# Mutating a helical minibinder against a pyridoxamine 5'-phosphate oxidase-like domain

The target was a pyridoxamine 5'-phosphate oxidase N-terminal domain-containing protein.

Target sequence: MSDIDAIRRATYISLTTYRKDGTPVATPVWQVPRADGAVLVVTPADSWKVKRIRNNDSVTVAVCTVRGRTAPDAAVLPGTARLLDEAGTADAQKLLGKKYVTSRIGNGFLKILRVRKKPNIGIEITL

Starting binder sequence: SKSYAKREAERLLKEIKKETDKERRKNLQKLIDIVKKNAEKGKTKLVKQILDNLEYINSQVDDPEKKRLGKKVIRLLSYVAVIFQ

Predicted complex (target, then binder):
């Protein structure tokens, strides 16, 4: 199985984005593969990873656990991130909903915590 | 063990009830029931997926007190899975 295929089959990937000074910041995110080869992520539009991508669209990805832990031999792949418009974000959310059938359970969980849903944005990653 | 899981689940449920109102507790009970039903049916992969997905959602919560409550909820649900499998 190729390193790209491992990324595209993963539930979670560690997405590394970079501060202006070059400091890497890695966060675990859900991924969904798109048929054209891209990897899609959906994240809050006001998040720091989105701000970092606006400044520097170079990223790396690696397969990880839900907590962001990578195996010692996990491949770290370079990629380019593009922030999607409203239509692209809606398409990414639809694909995520098909892959992760537990979204209603997630909504109930957020209600227990009194966490407001924030607007999301899609990120298209080309490896 | 199941006895340990029952004691811990009861303790966590008491703690969560002190921090939540009736409406939030209704949502908690719905999640408990989903985990229980699937654990009883032997759907361990689905139960693990549910718990992992909640852990991911909780990792995105910025407010530390809400995140702490989320950790308690997820831990409670993990003990429910043990009790009923």
């Amino acid at each position: 199985m190729s390193d790209i295929d491992a990324i595209r089959r993963a539930t979670y990937i560690s997405l590394t984005t970079y501060r202006k000074d070059g400091t890497p910041v890695a966060t675990p995110v859900w991924q969904v593969p798109r048929a054209d080869g891209a990897v899609l992520v959906v994240t809050p539009a006001d998040s720091w990873k989105v701000k970092r991508i606006r400044n520097n669209d170079s990223v790396t990805v690696a397969v990880c656990t839900v907590r962001g832990r990578t195996a010692p031999d996990a491949a770290v792949l370079p990629g380019t991130a593009r922030l999607l418009d409203e239509a692209g974000t809606a398409d990414a959310q639809k694909l995520l909903g098909k892959k992760y059938v537990t979204s209603r359970i997630g909504n109930g969980f957020l209600k227990i915590l009194r966490v407001r849903k924030k607007p999301n944005i899609g990120i298209e990653i080309t490896l | 063990s199941k006895s340990y899981a029952k004691r811990e689940a009861e303790r966590l449920l008491k703690e969560i009830k002190k921090e939540t109102d009736k409406e939030r507790r209704k949502n908690l009970q719905k999640l408990i029931d989903i985990v229980k039903k699937n654990a009883e049916k032997g759907k361990t992969k689905l139960v693990k997926q549910i718990l992992d997905n909640l852990e991911y959602i909780n990792s995105q919560v910025d407010d530390p007190e809400k995140k702490r409550l989320g950790k308690k909820v997820i831990r409670l649900l993990s003990y429910v899975a043990v009790i009923f499998q």

All structures and binding effects here came from computation, and none was measured.

The starting design, an 85-residue minibinder, used its second, third and fourth helices to cradle a target helix carrying Ile105, Phe109, Ile112 and Leu113. Its third helix also lay across target strand residues Tyr12, Val29 and Trp30. Binder Asp21, Glu55 and Asp62 formed salt bridges with target Arg114, Arg67 and Lys118, respectively. Each candidate was made from the best design so far, called the template, and compared with it.

## Candidate 1: Val73Ile

Binder Val73, on helix 4, rested against target Phe109 and Ile112. Against the template, the Val73Ile variant roughly tied on predicted affinity and was not kept. Isoleucine touched the same residues, so its extra methylene apparently found little more to bury.

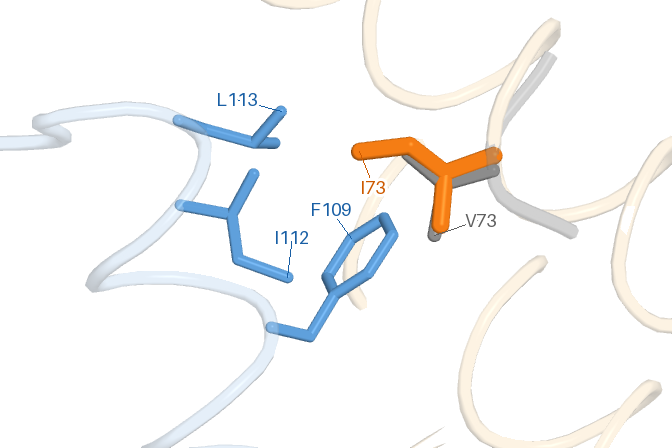
Val73Ile beside target Phe109, Ile112 and Leu113, with the old side chain gray, the new one orange and the target's residues blue. Throughout, dashed lines are the polar contacts of just the one model drawn; the discussion ignores those that don't recur across predictions.

## Candidate 2: Asn53Asp

Binder Asn53, on helix 3, hydrogen-bonded to target Tyr12 and Thr102 and lay against Trp30. In the model, Asn53Asp seemed to leave affinity higher, and it became the template. Aspartate gave up target Thr102 but hydrogen-bonded to both Tyr12 and Trp30, and its backbone also engaged Tyr12. A carboxylate is a strong acceptor, which probably suited the tyrosine hydroxyl and indole NH.

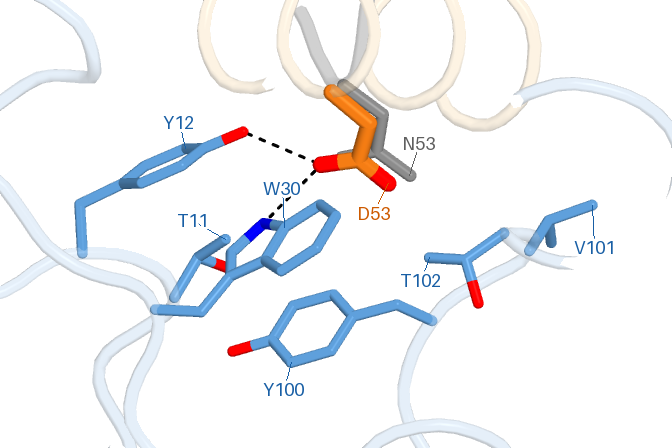
Asn53Asp among target Thr11, Tyr12, Trp30, Tyr100, Val101 and Thr102.

## Candidate 3: Glu55Lys

Binder Glu55, on helix 3, touched target Val66 and Arg67 and formed a salt bridge with the arginine. Following Glu55Lys, the binder was predicted to bind less tightly, and the template stood. Lysine lost those contacts and put a positive charge near target Arg67, likely turning attraction into repulsion.

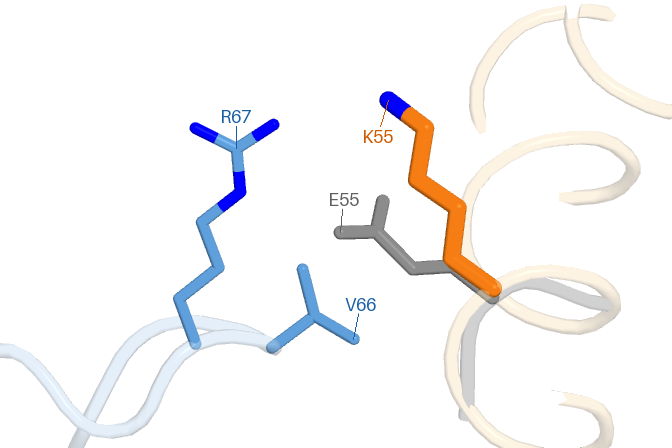
Glu55Lys next to target Val66 and Arg67.

## Candidate 4: Tyr56Thr

Binder Tyr56, on helix 3, lay against target Tyr12, Val29 and Trp30. Computed affinity following Tyr56Thr decreased sharply, and the mutation was dropped. Threonine only grazed target Val66, and binder Asp53 traded its hydrogen bond to target Trp30 for one to Thr102. The short side chain presumably left the aromatic patch uncovered.

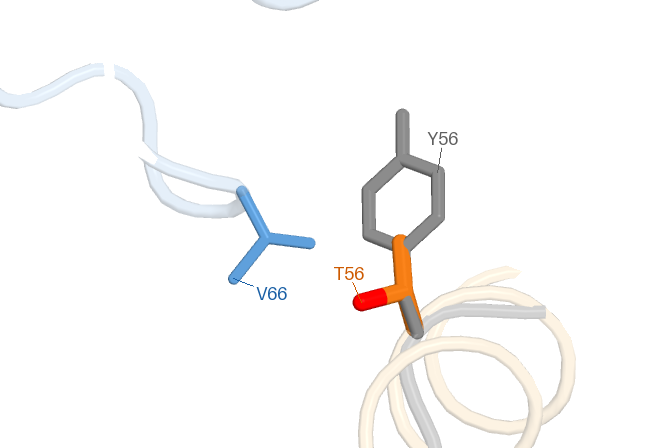
Tyr56Thr near target Val66, with the old binder overlaid on the new pose.

## Candidate 5: Arg24Gln/Tyr56Met/Ala81Gly

Binder Arg24, on helix 2, hydrogen-bonded to the backbone of target Ile112 and touched both that residue and the like-charged Arg114. Tyr56 covered the target's aromatic patch, while Ala81, on helix 4, had no lasting contact. The triple variant won on predicted affinity and became the template.

Gln24 kept the arginine's contacts without its charge. Met56 touched target Pro28 and Val66 as well as Tyr12, Val29 and Trp30, and binder Gln49 gained a hydrogen bond to target Tyr12. Gly81 remained off the interface. Reduced repulsion and a flexible hydrophobic side chain were both plausible causes, but their effects could not be separated.

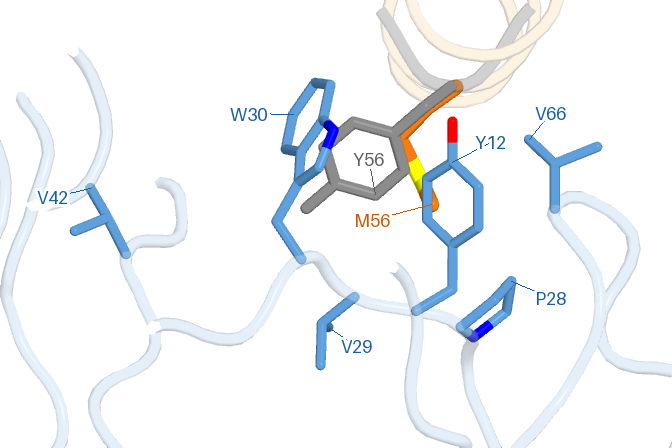
Tyr56Met among target Tyr12, Pro28, Val29, Trp30, Val42 and Val66.

## Candidate 6: Leu31Arg/Met56Gln/Lys66Arg

Binder Leu31, on helix 2, had packed against target Ile105, Phe109 and Ile112, and Met56 covered the aromatic patch. Lys66, on helix 4, touched target Arg114 and Val115 and hydrogen-bonded to the Arg114 backbone. Together the mutations appeared to leave modelled affinity far lower, and they were discarded.

Arg31 touched only target Gly108. Gln56 hydrogen-bonded to the target Pro28 backbone but lost Val29 and Val66, while Arg66 kept the lysine's contacts. Either polar replacement of a hydrophobic residue could have been costly.

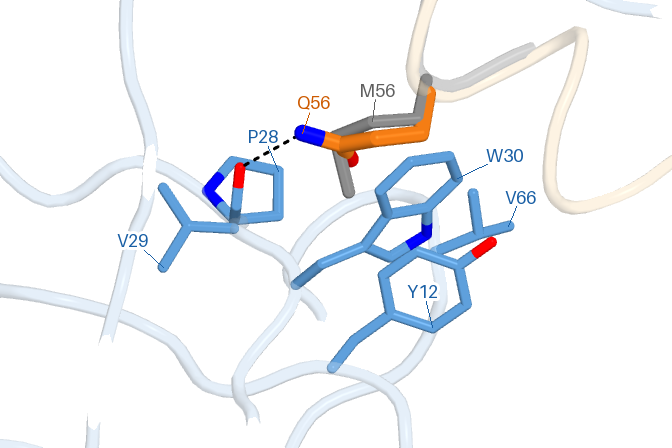
Met56Gln facing target Tyr12, Pro28, Val29, Trp30 and Val66.

## Candidate 7: Gln24Arg/Asp53Asn/Met56Tyr

Binder Gln24 contacted target Ile112 and Arg114, Asp53 hydrogen-bonded to target Tyr12 and Trp30, and Met56 spread across the strands. With the starting residues restored at these positions, the binder was expected to bind much less tightly, so the template stayed.

Arg24 again crowded the charge of target Arg114, and Asn53 lost the hydrogen bonds. Tyr56 bonded to the target Trp30 backbone but missed Pro28 and Val66. The loss was consistent with the earlier gains being undone, and suggested that Gly81 alone could not sustain them.

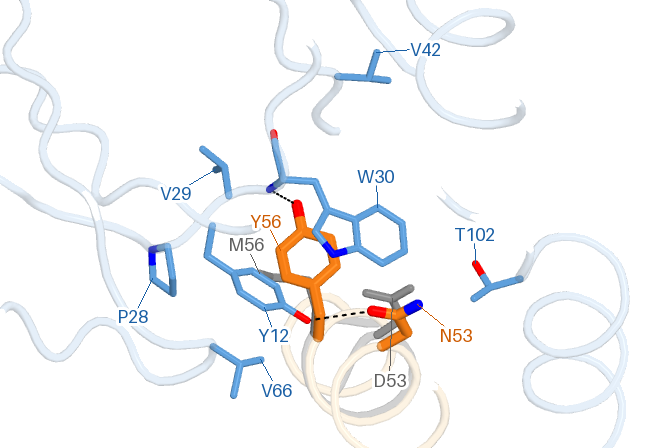
Met56Tyr and Asp53Asn with target Tyr12, Pro28, Val29, Trp30, Val42, Val66 and Thr102.

## Candidate 8: Lys66Gln

Binder Lys66 hydrogen-bonded to the backbone of target Arg114 and touched Arg114 and Val115. Predicted affinity following Lys66Gln was about maintained, and lysine stayed. Glutamine bonded to the backbone of target Leu113 and Arg114 and still touched Val115. A neutral donor seemed to serve as well as a charged one.

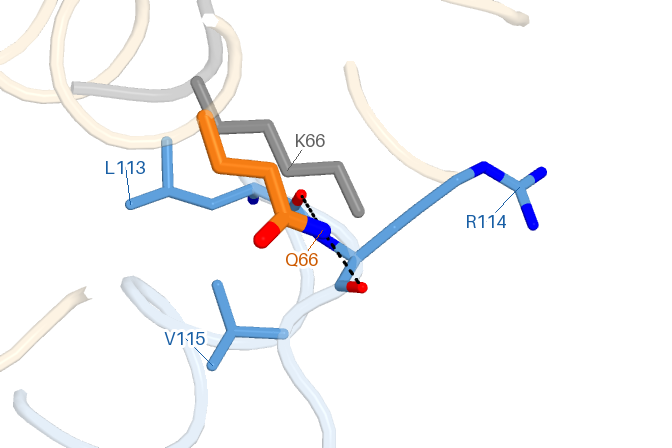
Lys66Gln alongside target Leu113, Arg114 and Val115.

## Candidate 9: Glu10Lys

Binder Glu10, on helix 1, made no persistent contact with the target. The Glu10Lys variant finished about level with the template on computed affinity and was not adopted. Lysine was equally remote, which probably explained why reversing this charge mattered so little.

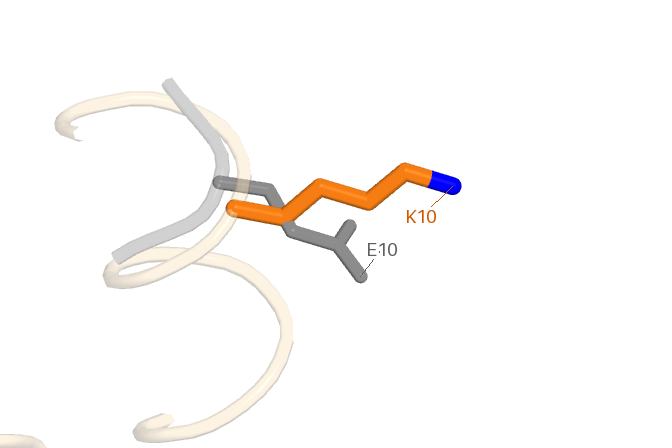
Glu10Lys, with no target residue near enough to be drawn.

## Candidate 10: Met56Gln

Binder Met56 contacted target Tyr12, Pro28, Val29, Trp30 and Val66. On its own, Met56Gln left predicted affinity far lower, and methionine was retained. Glutamine again bonded to the target Pro28 backbone and lost Val29 and Val66, while binder Gln49 let go of target Tyr12. As the side chains are similar in length, the likely problem was a polar amide on a hydrophobic surface. This mutation could by itself have accounted for the loss in candidate 6.

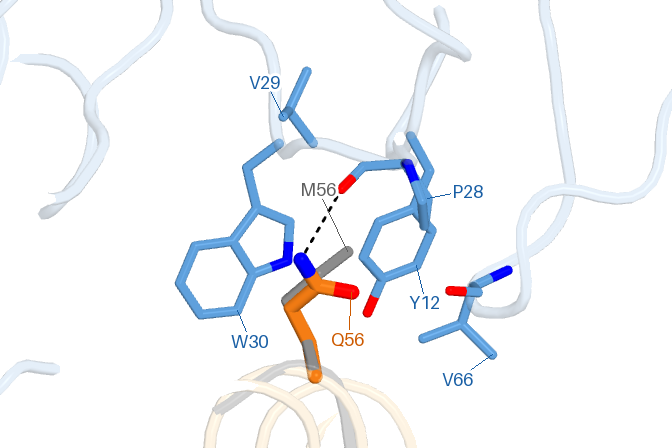
Met56Gln with target Tyr12, Pro28, Val29, Trp30 and Val66.

## Candidate 11: Asn58Val

Binder Asn58, on helix 3, touched target Phe109. Following Asn58Val, the binder was predicted to bind about as tightly as the template, which remained in place. Valine met the same ring and nothing new, so greater hydrophobicity apparently offered little here.

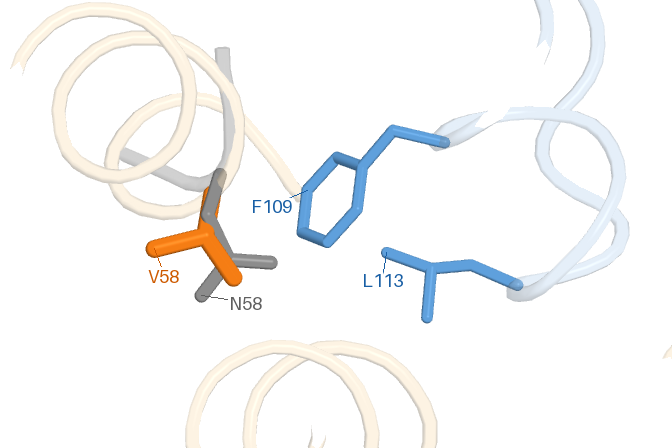
Asn58Val near target Phe109 and Leu113.

## Candidate 12: Asp52Ser/Lys66Tyr/Ile74Ala

Binder Asp52, on helix 3, touched target Tyr12 and Val66. Lys66 bonded to the target Arg114 backbone, and Ile74, on helix 4, rested on target Phe109. Modelled affinity decreased with these mutations, and none was kept.

Ser52 gained hydrogen bonds to target Tyr12, but Tyr66 kept only the contact with target Val115, and Ala74 fell short of the target. Binder Val61 also lost target Val115. The losses probably outweighed the gain, though no single mutation could be blamed.

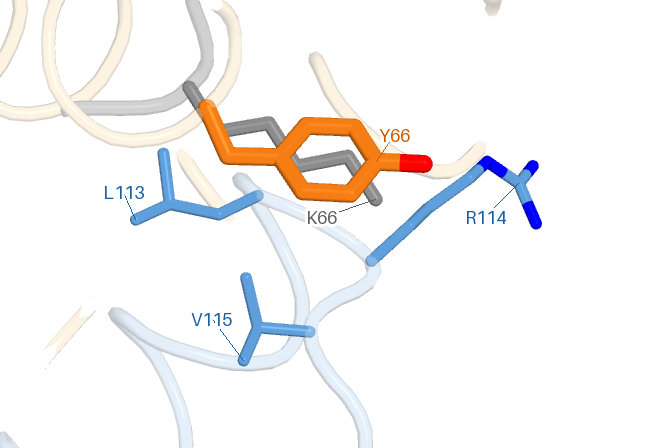
Lys66Tyr beside target Leu113, Arg114 and Val115.

## Candidate 13: Gln60Met

Binder Gln60, at the end of helix 3, only brushed target Trp30. The Gln60Met variant beat the template on predicted affinity and replaced it. Methionine settled against target Trp30 and Pro44. Its flexible nonpolar chain probably covered these rings better than an amide could, extending the hydrophobic contact one turn beyond binder Met56.

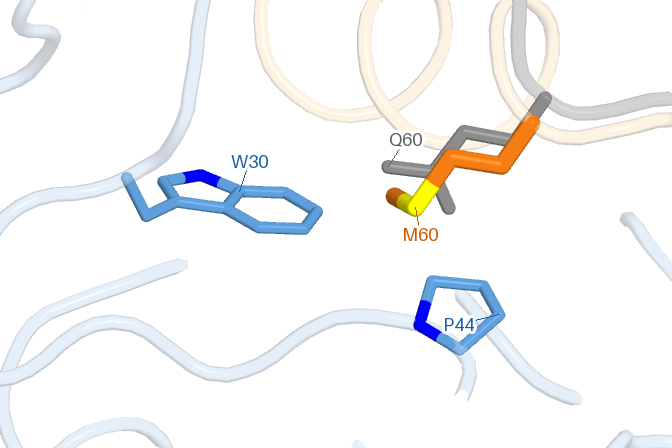
Gln60Met with target Trp30 and Pro44.

## Candidate 14: Gln49Phe/Met56Ala/Lys66Leu

Binder Gln49, on helix 3, hydrogen-bonded to target Tyr12, Met56 covered the aromatic patch, and Lys66 bonded to the target Arg114 backbone. The combination appeared to leave computed affinity much lower and was set aside.

Phe49 found no stable partner, Ala56 scarcely reached target Tyr12 and Val66, and Leu66 only skimmed target Leu113 and Val115. Binder Asp53 also lost its bond to target Trp30. Given the earlier results at position 56, alanine was a likely contributor, but it was not tested alone.

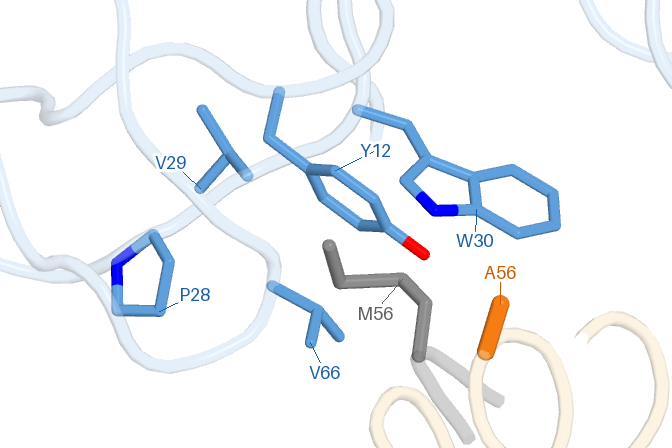
Met56Ala opposite target Tyr12, Pro28, Val29, Trp30 and Val66.

## Candidate 15: Val61Met

Binder Val61, in the loop after helix 3, sat against target Val115. Following Val61Met, the binder was expected to bind far less tightly, and valine stayed. Methionine still touched target Val115, but binder Ile57 lost target Leu110, and the Asp53 backbone lost its bond to target Tyr12. The longer side chain may have nudged helix 3, although the contacts did not fully explain so large a drop.

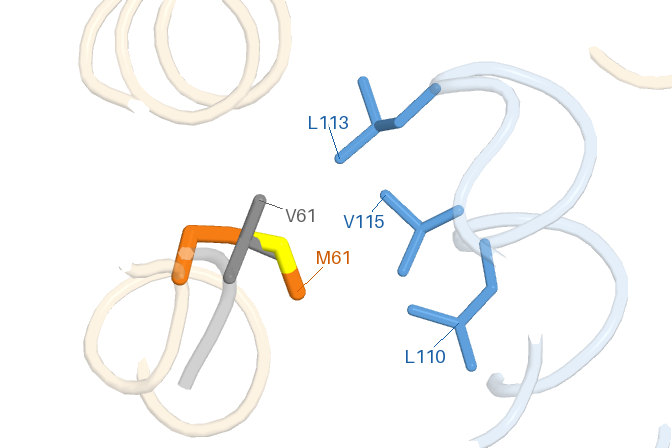
Val61Met among target Leu110, Leu113 and Val115.

## Candidate 16: Val73Ile

Val73Ile was tried again on the newer template, where binder Val73 still touched target Phe109 and Ile112. Predicted affinity was essentially maintained, and the template was unchanged. Isoleucine kept the same partners, and added contacts from binder Gln24 and Asn27 brought no evident benefit.

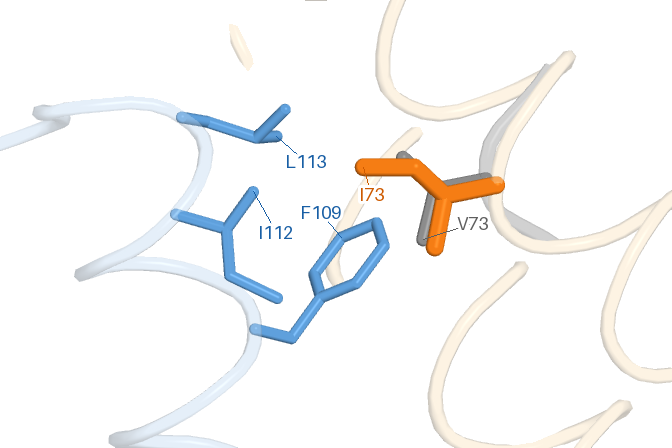
Val73Ile in the newer template, near target Phe109, Ile112 and Leu113.

## The final design

The best design was candidate 13, carrying Arg24Gln/Asn53Asp/Tyr56Met/Gln60Met/Ala81Gly. Its predicted affinity was far better than the starting design's, and its interface was modelled with confidence.

Final binder sequence: SKSYAKREAERLLKEIKKETDKEQRKNLQKLIDIVKKNAEKGKTKLVKQILDDLEMINSMVDDPEKKRLGKKVIRLLSYVGVIFQ

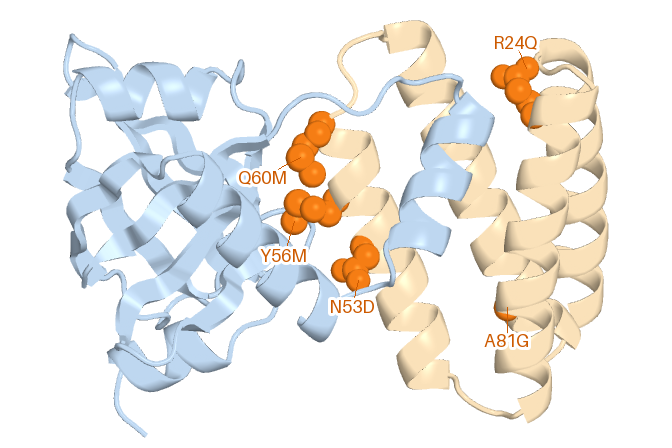
The final complex, with the target pale blue, the binder pale orange and side chains that differ from the start as orange spheres.

## What the predictions favored

The clearest preferences lay around target Tyr12 and Trp30. Binder position 56 called for a large, mostly nonpolar side chain: methionine and tyrosine served, while threonine and glutamine were very costly. The predictions also favored methionine at 60, against target Trp30 and Pro44, and aspartate at 53 as a hydrogen-bond acceptor.

Binder Leu28, Leu31, Ile34, Ile50, Leu54, Ile57, Leu69, Val73 and Ile74 formed the hydrophobic cradle for the target helix, though most were never varied alone. Isoleucine at 73 and valine at 58 added nothing, and compact valine was strongly preferred to methionine at 61.

At the rim, the models favored glutamate at 55 opposite target Arg67 and accepted either lysine or glutamine at 66 as a donor to the target backbone. Neutral glutamine at 24 may also have helped. The main things to avoid were positive charge beside target Arg67 and possibly Arg114, a short or polar side chain at 56, and extra length at 61.